# Substitutions in a minibinder against CheW

The starting design is an 87-residue minibinder modelled against the chemotaxis protein CheW from a Thermotogota bacterium.

Target: MWIPQGWLHDTKEGILVNESVELLEFKIGKQSLAFDVDAVEMVIEAPETTVVPGAPDFVRGVINLRGRIVTVIDLAMILELDIGDREPDQVLVLKVDGEEYGIPVHGVDEVFTIETSDIETPVSRSEKYVNKVKGIIKREDRLILYLDVNKILNIGEKEG

Starting binder: SREELLKAILQAIRDRFRDYSRRLEKPSELSLPTIGMLREIFVSFVDAFVEQPGVTEEQKAEALRLKAEFEKKYEKAMKEKLAELAQ

The binder's second helix lays Pro33, Met37, Leu38, Ile41 and Phe45 along a largely nonpolar target surface that includes Trp7, Pro122, Val123, Ile136 and Leu145. Its first helix adds polar interactions with target Glu120 and Lys138.

All structures and binding outcomes here are computed rather than measured. Each mutant is compared with the parent sequence, the best design up to that point.

## L5M/S44A

Introduced into this binder, L5M/S44A is a large predicted setback. The mutant has no reliable placement. In the parent, Leu5 grazes the target, while Ser44 hydrogen-bonds to the backbone of target Val123. Alanine cannot make that bond, but either substitution could be responsible.

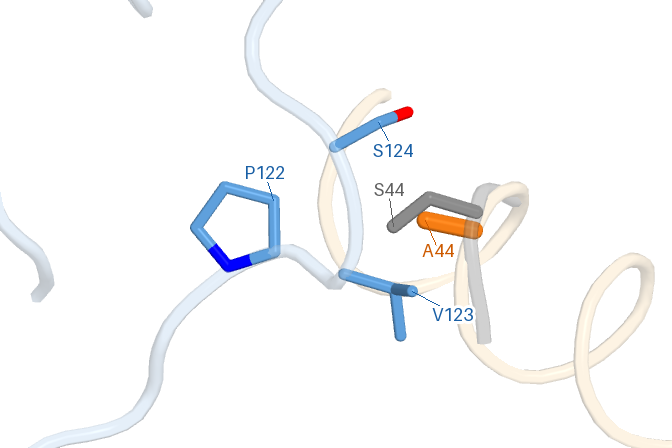
S44A overlaid on the parent pose near Pro122, Val123 and Ser124, with the old side chain gray, the new one orange and target residues blue. Each close-up shows one of several predicted models, with close polar atoms joined by dashes; the text follows the consensus of the predictions, so the two can differ.

## A12L/L38Y

Following A12L/L38Y, the complex shows sharply impaired predicted binding, and its arrangement becomes uncertain. Binder Ala12 brushes target Trp7 in the parent, and Leu38 rests on target Ile136 and Leu143. Both replacements are bulkier, so crowding is plausible.

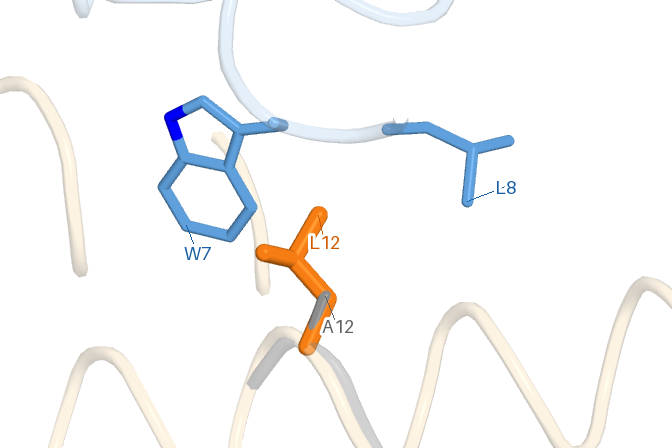
A12L overlaid on the parent pose beside target Trp7 and Leu8.

## A8E/S44G

The A8E/S44G change seems to do little to predicted binding. Binder Glu8 finds no lasting partner, and Gly44 gives up the hydrogen bond to target Val123. Meanwhile, binder Arg22 and Arg23 form salt bridges with target Asp141, possibly compensating. The serine's bond appears dispensable here, but the parent stays.

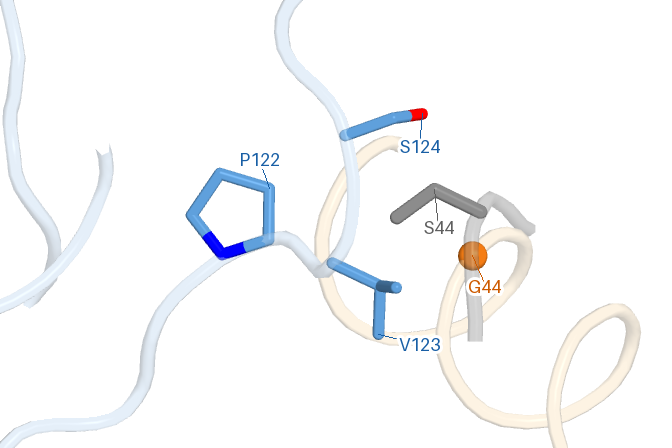
S44G beside target Pro122, Val123 and Ser124.

## F49G/Q52E

Should the binder carry F49G/Q52E, its predicted affinity rises. Previously, Phe49 skims target Trp2 and Gln52 hydrogen-bonds to it. Now the pose shifts: Gly49 lies lightly against target Trp7, and binder Glu52, Leu5, Ile9 and Ala48 pack against that ring, while Arg16 loses its packing there. Removing the phenyl group may make room for this arrangement, though neither substitution is tested alone. This mutant becomes the parent sequence.

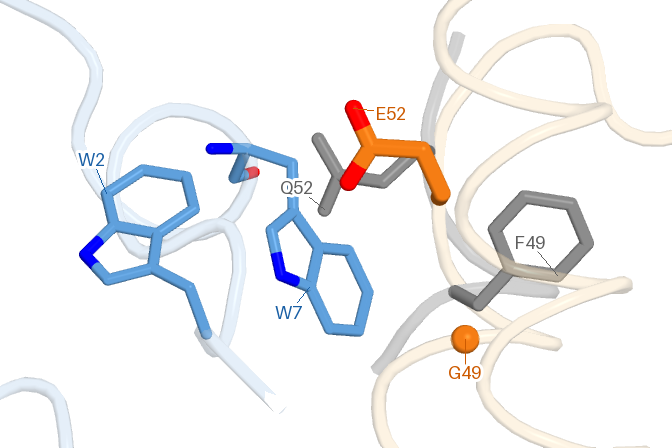
F49G and Q52E with target Trp2 and Trp7.

## Y20R/L38E

Against the target, Y20R/L38E is predicted to perform far worse than the parent. No convincing complex emerges. Binder Tyr20 had hydrogen-bonded to target Glu120, and Leu38 had packed against target Ile136. Arginine could in principle pair with Glu120, whereas glutamate puts charge against a hydrocarbon surface, making L38E the likelier suspect.

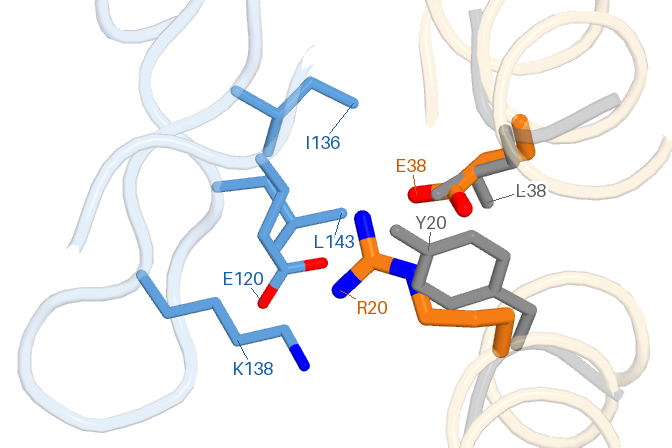
Y20R and L38E overlaid on the parent pose near target Glu120, Ile136, Lys138 and Leu143.

## R22H/G49F

R22H/G49F is a neutral change for modelled binding. Binder His22 drops arginine's salt bridge with target Asp141. The restored Phe49 packs against target Trp2, and target Trp7 trades binder Leu5, Ala48 and Glu52 for Arg16, which also pairs with target Glu120. These exchanges may balance, suggesting that Gly49 is not essential. The parent is kept.

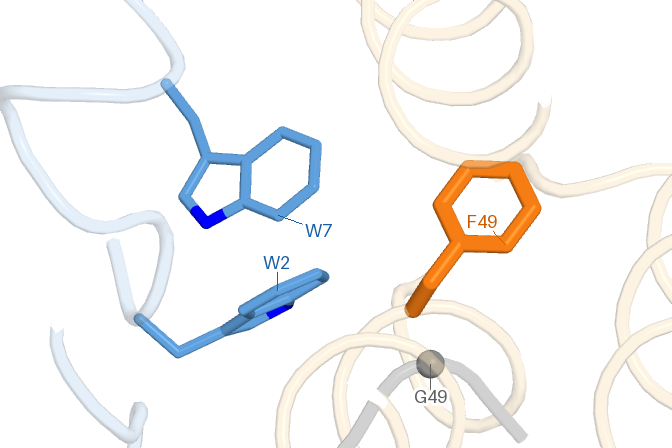
G49F beside target Trp2 and Trp7.

## L32Y/S44K

Following L32Y/S44K, modelled binding is severely impaired. Binder Tyr32, like the leucine, only grazes target Glu80. Lys44 still touches target Val123 but exchanges serine's hydrogen bond for bonds to target Ser126 and the Ser124 backbone. These contacts do not explain the drop.

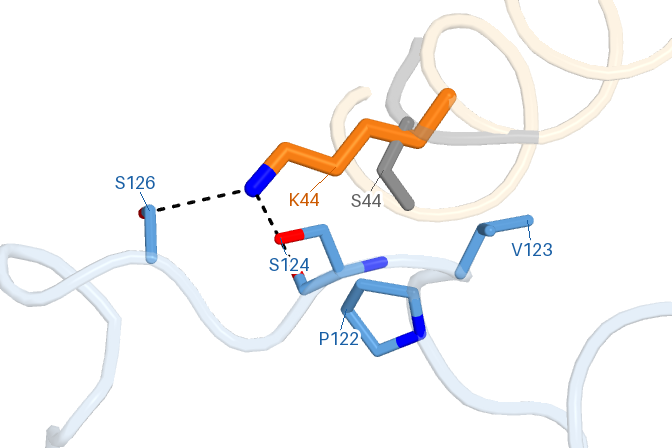
S44K among target Pro122, Val123, Ser124 and Ser126.

## M37V/S44L

The M37V/S44L change seems to hurt predicted binding greatly, leaving no dependable pose. In the parent, Met37 reaches among target Pro122, Val133 and Ile136. Short, branched valine probably cannot fill that space, while leucine at binder position 44 adds bulk against target Val123. Their effects cannot be separated.

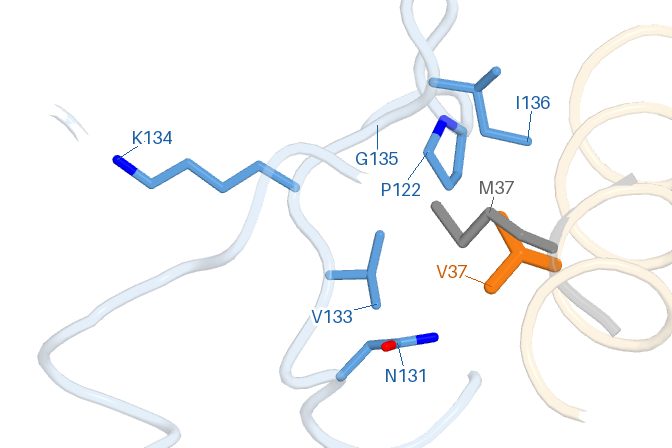
M37V overlaid on the parent pose near target Pro122, Val133, Gly135 and Ile136.

## D19Y/R39D

With D19Y/R39D, expected affinity falls steeply. Binder Tyr19 packs against target Lys138 and Leu143 but cannot replace aspartate's salt bridge to the lysine. Binder position 39 has no persistent contact before or after. The lost charge pair may matter, as may aspartate's poor fit to a helix.

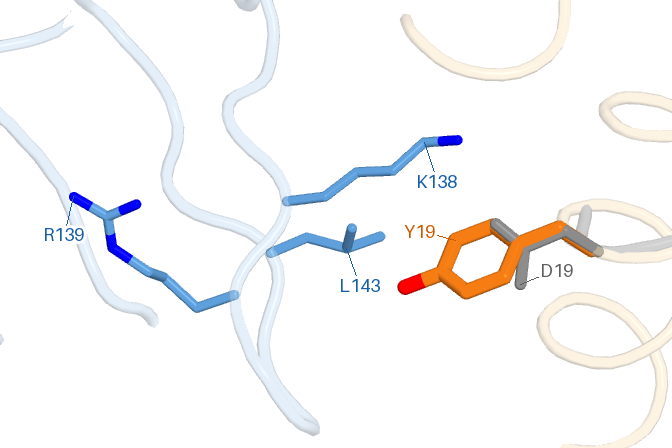
D19Y beside target Lys138, Arg139 and Leu143.

## S31Q/F45E

S31Q/F45E performs far worse than the parent in the predictions. Binder Ser31 had hydrogen-bonded to target Gln31; its replacement bonds to the backbone of target Asp82 and touches target Leu81. Binder Glu45 loses phenylalanine's packing on target Trp7 and scarcely reaches Val123. Binder Leu5, Ile9 and Ala48 also leave Trp7, suggesting that a charge disrupts this nonpolar cluster.

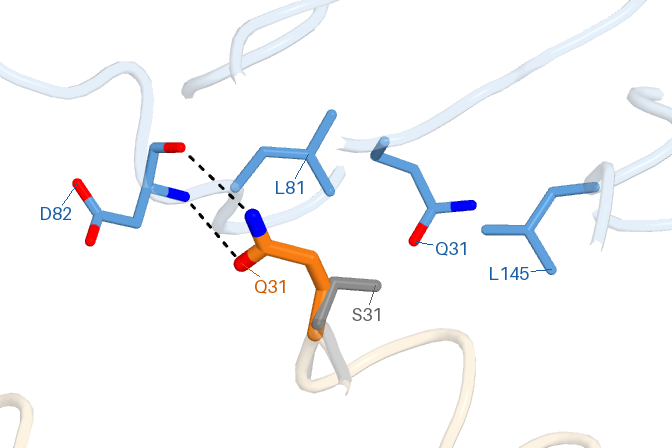
S31Q near target Gln31, Leu81, Asp82 and Leu145.

## I9Q/T34V

Introduced into this binder, I9Q/T34V is a predicted improvement. Val34 trades threonine's hydrogen bond to target Gln31 for packing against target Leu145. The pose shifts, and binder positions 5 and 9 release target Trp7. Valine resembles threonine in shape with a methyl replacing the hydroxyl, which plausibly suits the neighboring leucine, although Gln9 may contribute. Both substitutions enter the parent sequence.

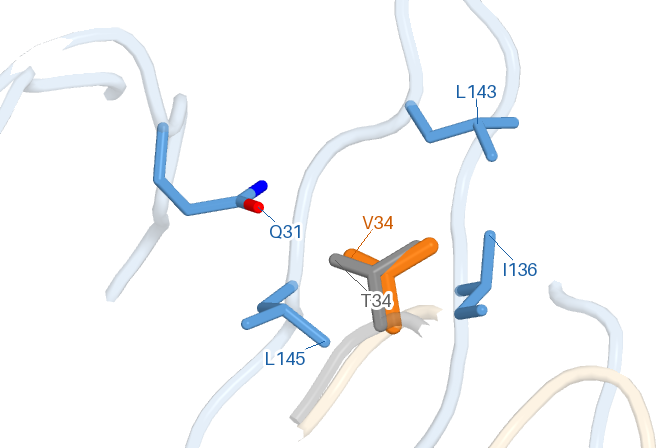
T34V among target Gln31, Ile136, Leu143 and Leu145.

## E40D/S44V

Following E40D/S44V, computed binding is heavily impaired, and the binder cannot be placed with confidence. The parent's Glu40 lies against target Pro122 and Val130. Aspartate keeps the charge but shortens the stem available for packing, while Val44 brings a branched side chain, without a hydroxyl, to target Val123. Either could be costly.

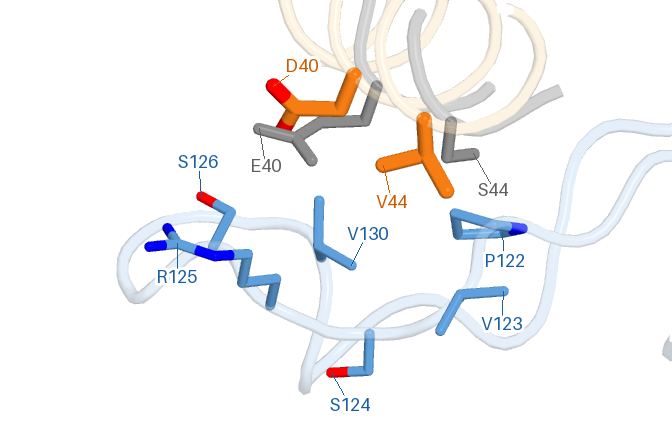
E40D and S44V overlaid on the parent pose near target Pro122, Val123, Ser126 and Val130.

## Q9I/E40A

The Q9I/E40A change seems to hurt predicted binding. Binder Ile9 regains target Trp7, but Ala40 hardly reaches target Pro122 and Val130. The pose shifts, and binder Arg22 and Arg23 separate from target Asp141. As with aspartate, a shorter side chain at position 40 may pack too poorly, though the reversion clouds that reading.

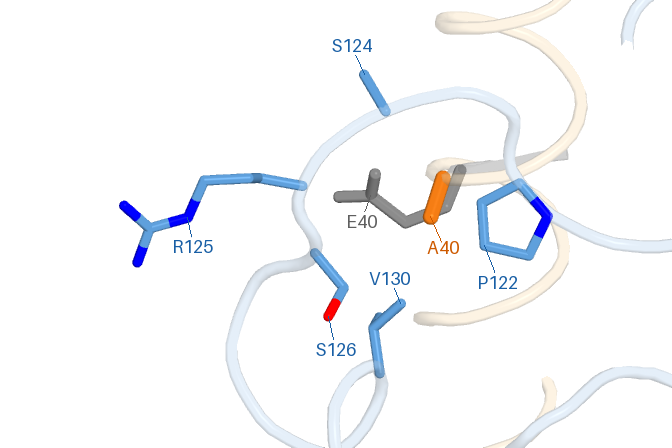
E40A near target Pro122, Ser126 and Val130.

## A8I/R23A

Should the binder carry A8I/R23A, its expected affinity falls. Ile8, like alanine, makes no stable contact. Ala23 forfeits arginine's salt bridge and backbone hydrogen bond with target Asp141, plus its packing on target Leu143. The salt bridges from binder Asp19 and Arg22 also disappear, so Arg23 may steady this polar edge.

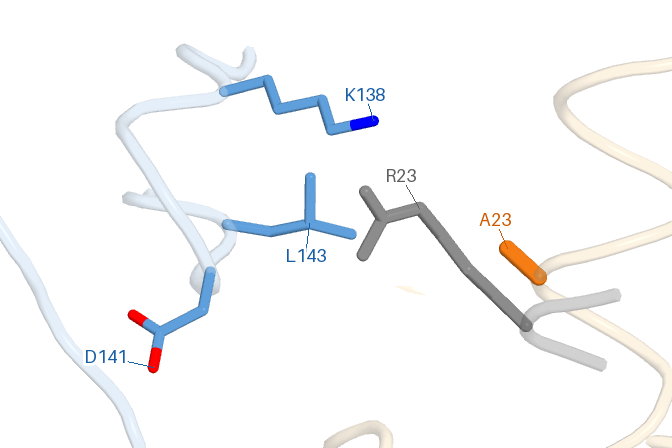
R23A near target Lys138, Asp141 and Leu143.

## I41V/S44V

Against the target, I41V/S44V is predicted to fare much worse than the parent. No trustworthy binding mode is found. Binder Ile41 had nestled among target Glu120, Thr121, Pro122 and Ile136, and valine may leave a gap. However, Val44 also accompanied the earlier collapse with E40D and could account for both.

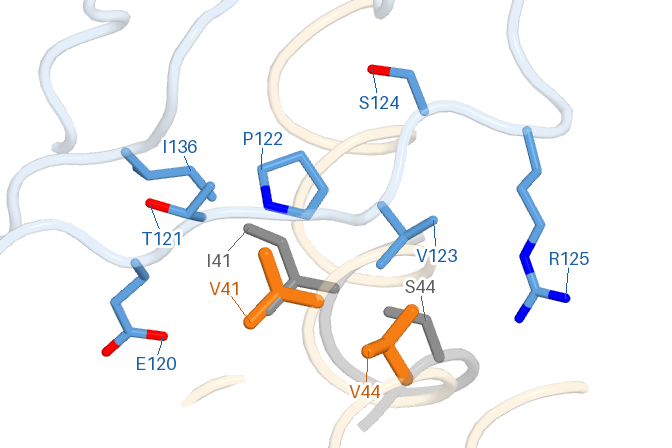
I41V and S44V overlaid on the parent pose near target Glu120, Pro122, Val123 and Ile136.

## The final design and what CheW wants

The best design carries I9Q/T34V/F49G/Q52E. Its predicted binding is far better than the starting design's, with a confidently modelled interface.

Final binder: SREELLKAQLQAIRDRFRDYSRRLEKPSELSLPVIGMLREIFVSFVDAGVEEPGVTEEQKAEALRLKAEFEKKYEKAMKEKLAELAQ

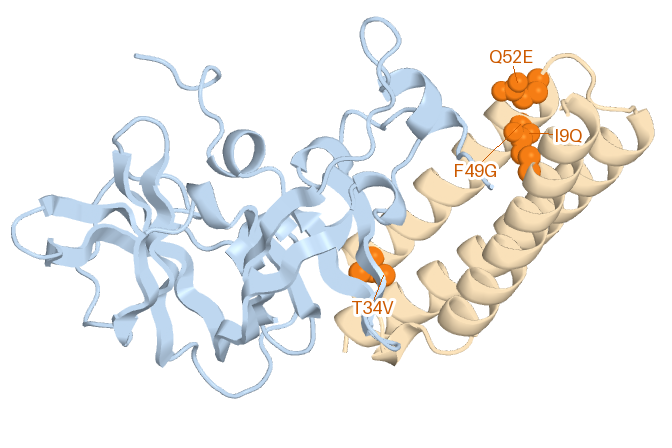
The final complex, with the target pale blue, the binder pale orange and side chains that differ from the start as orange spheres.

Because substitutions came in pairs, individual preferences remain inferences. The predictions favor a nonpolar face on the binder's second helix: Pro33 and Val34 against target Leu145, long Met37 and branched Ile41 against target Pro122 and Ile136, and Phe45 near target Pro4. Binder Glu40 seems useful for its reach to target Val130. Position 44, beside target Val123, does best with serine or glycine; mutants carrying alanine, valine, leucine or lysine there all fare much worse.

Around this core, the predictions favor complementary polar groups: binder Asp19 for target Lys138, Tyr20 for target Glu120, Ser31 for target Gln31, and Arg23 for target Asp141, where binder Arg22 appears more replaceable. They discourage shortening binder positions 37, 40 and 41, placing tyrosine or glutamate at 38, and putting glutamate at 45.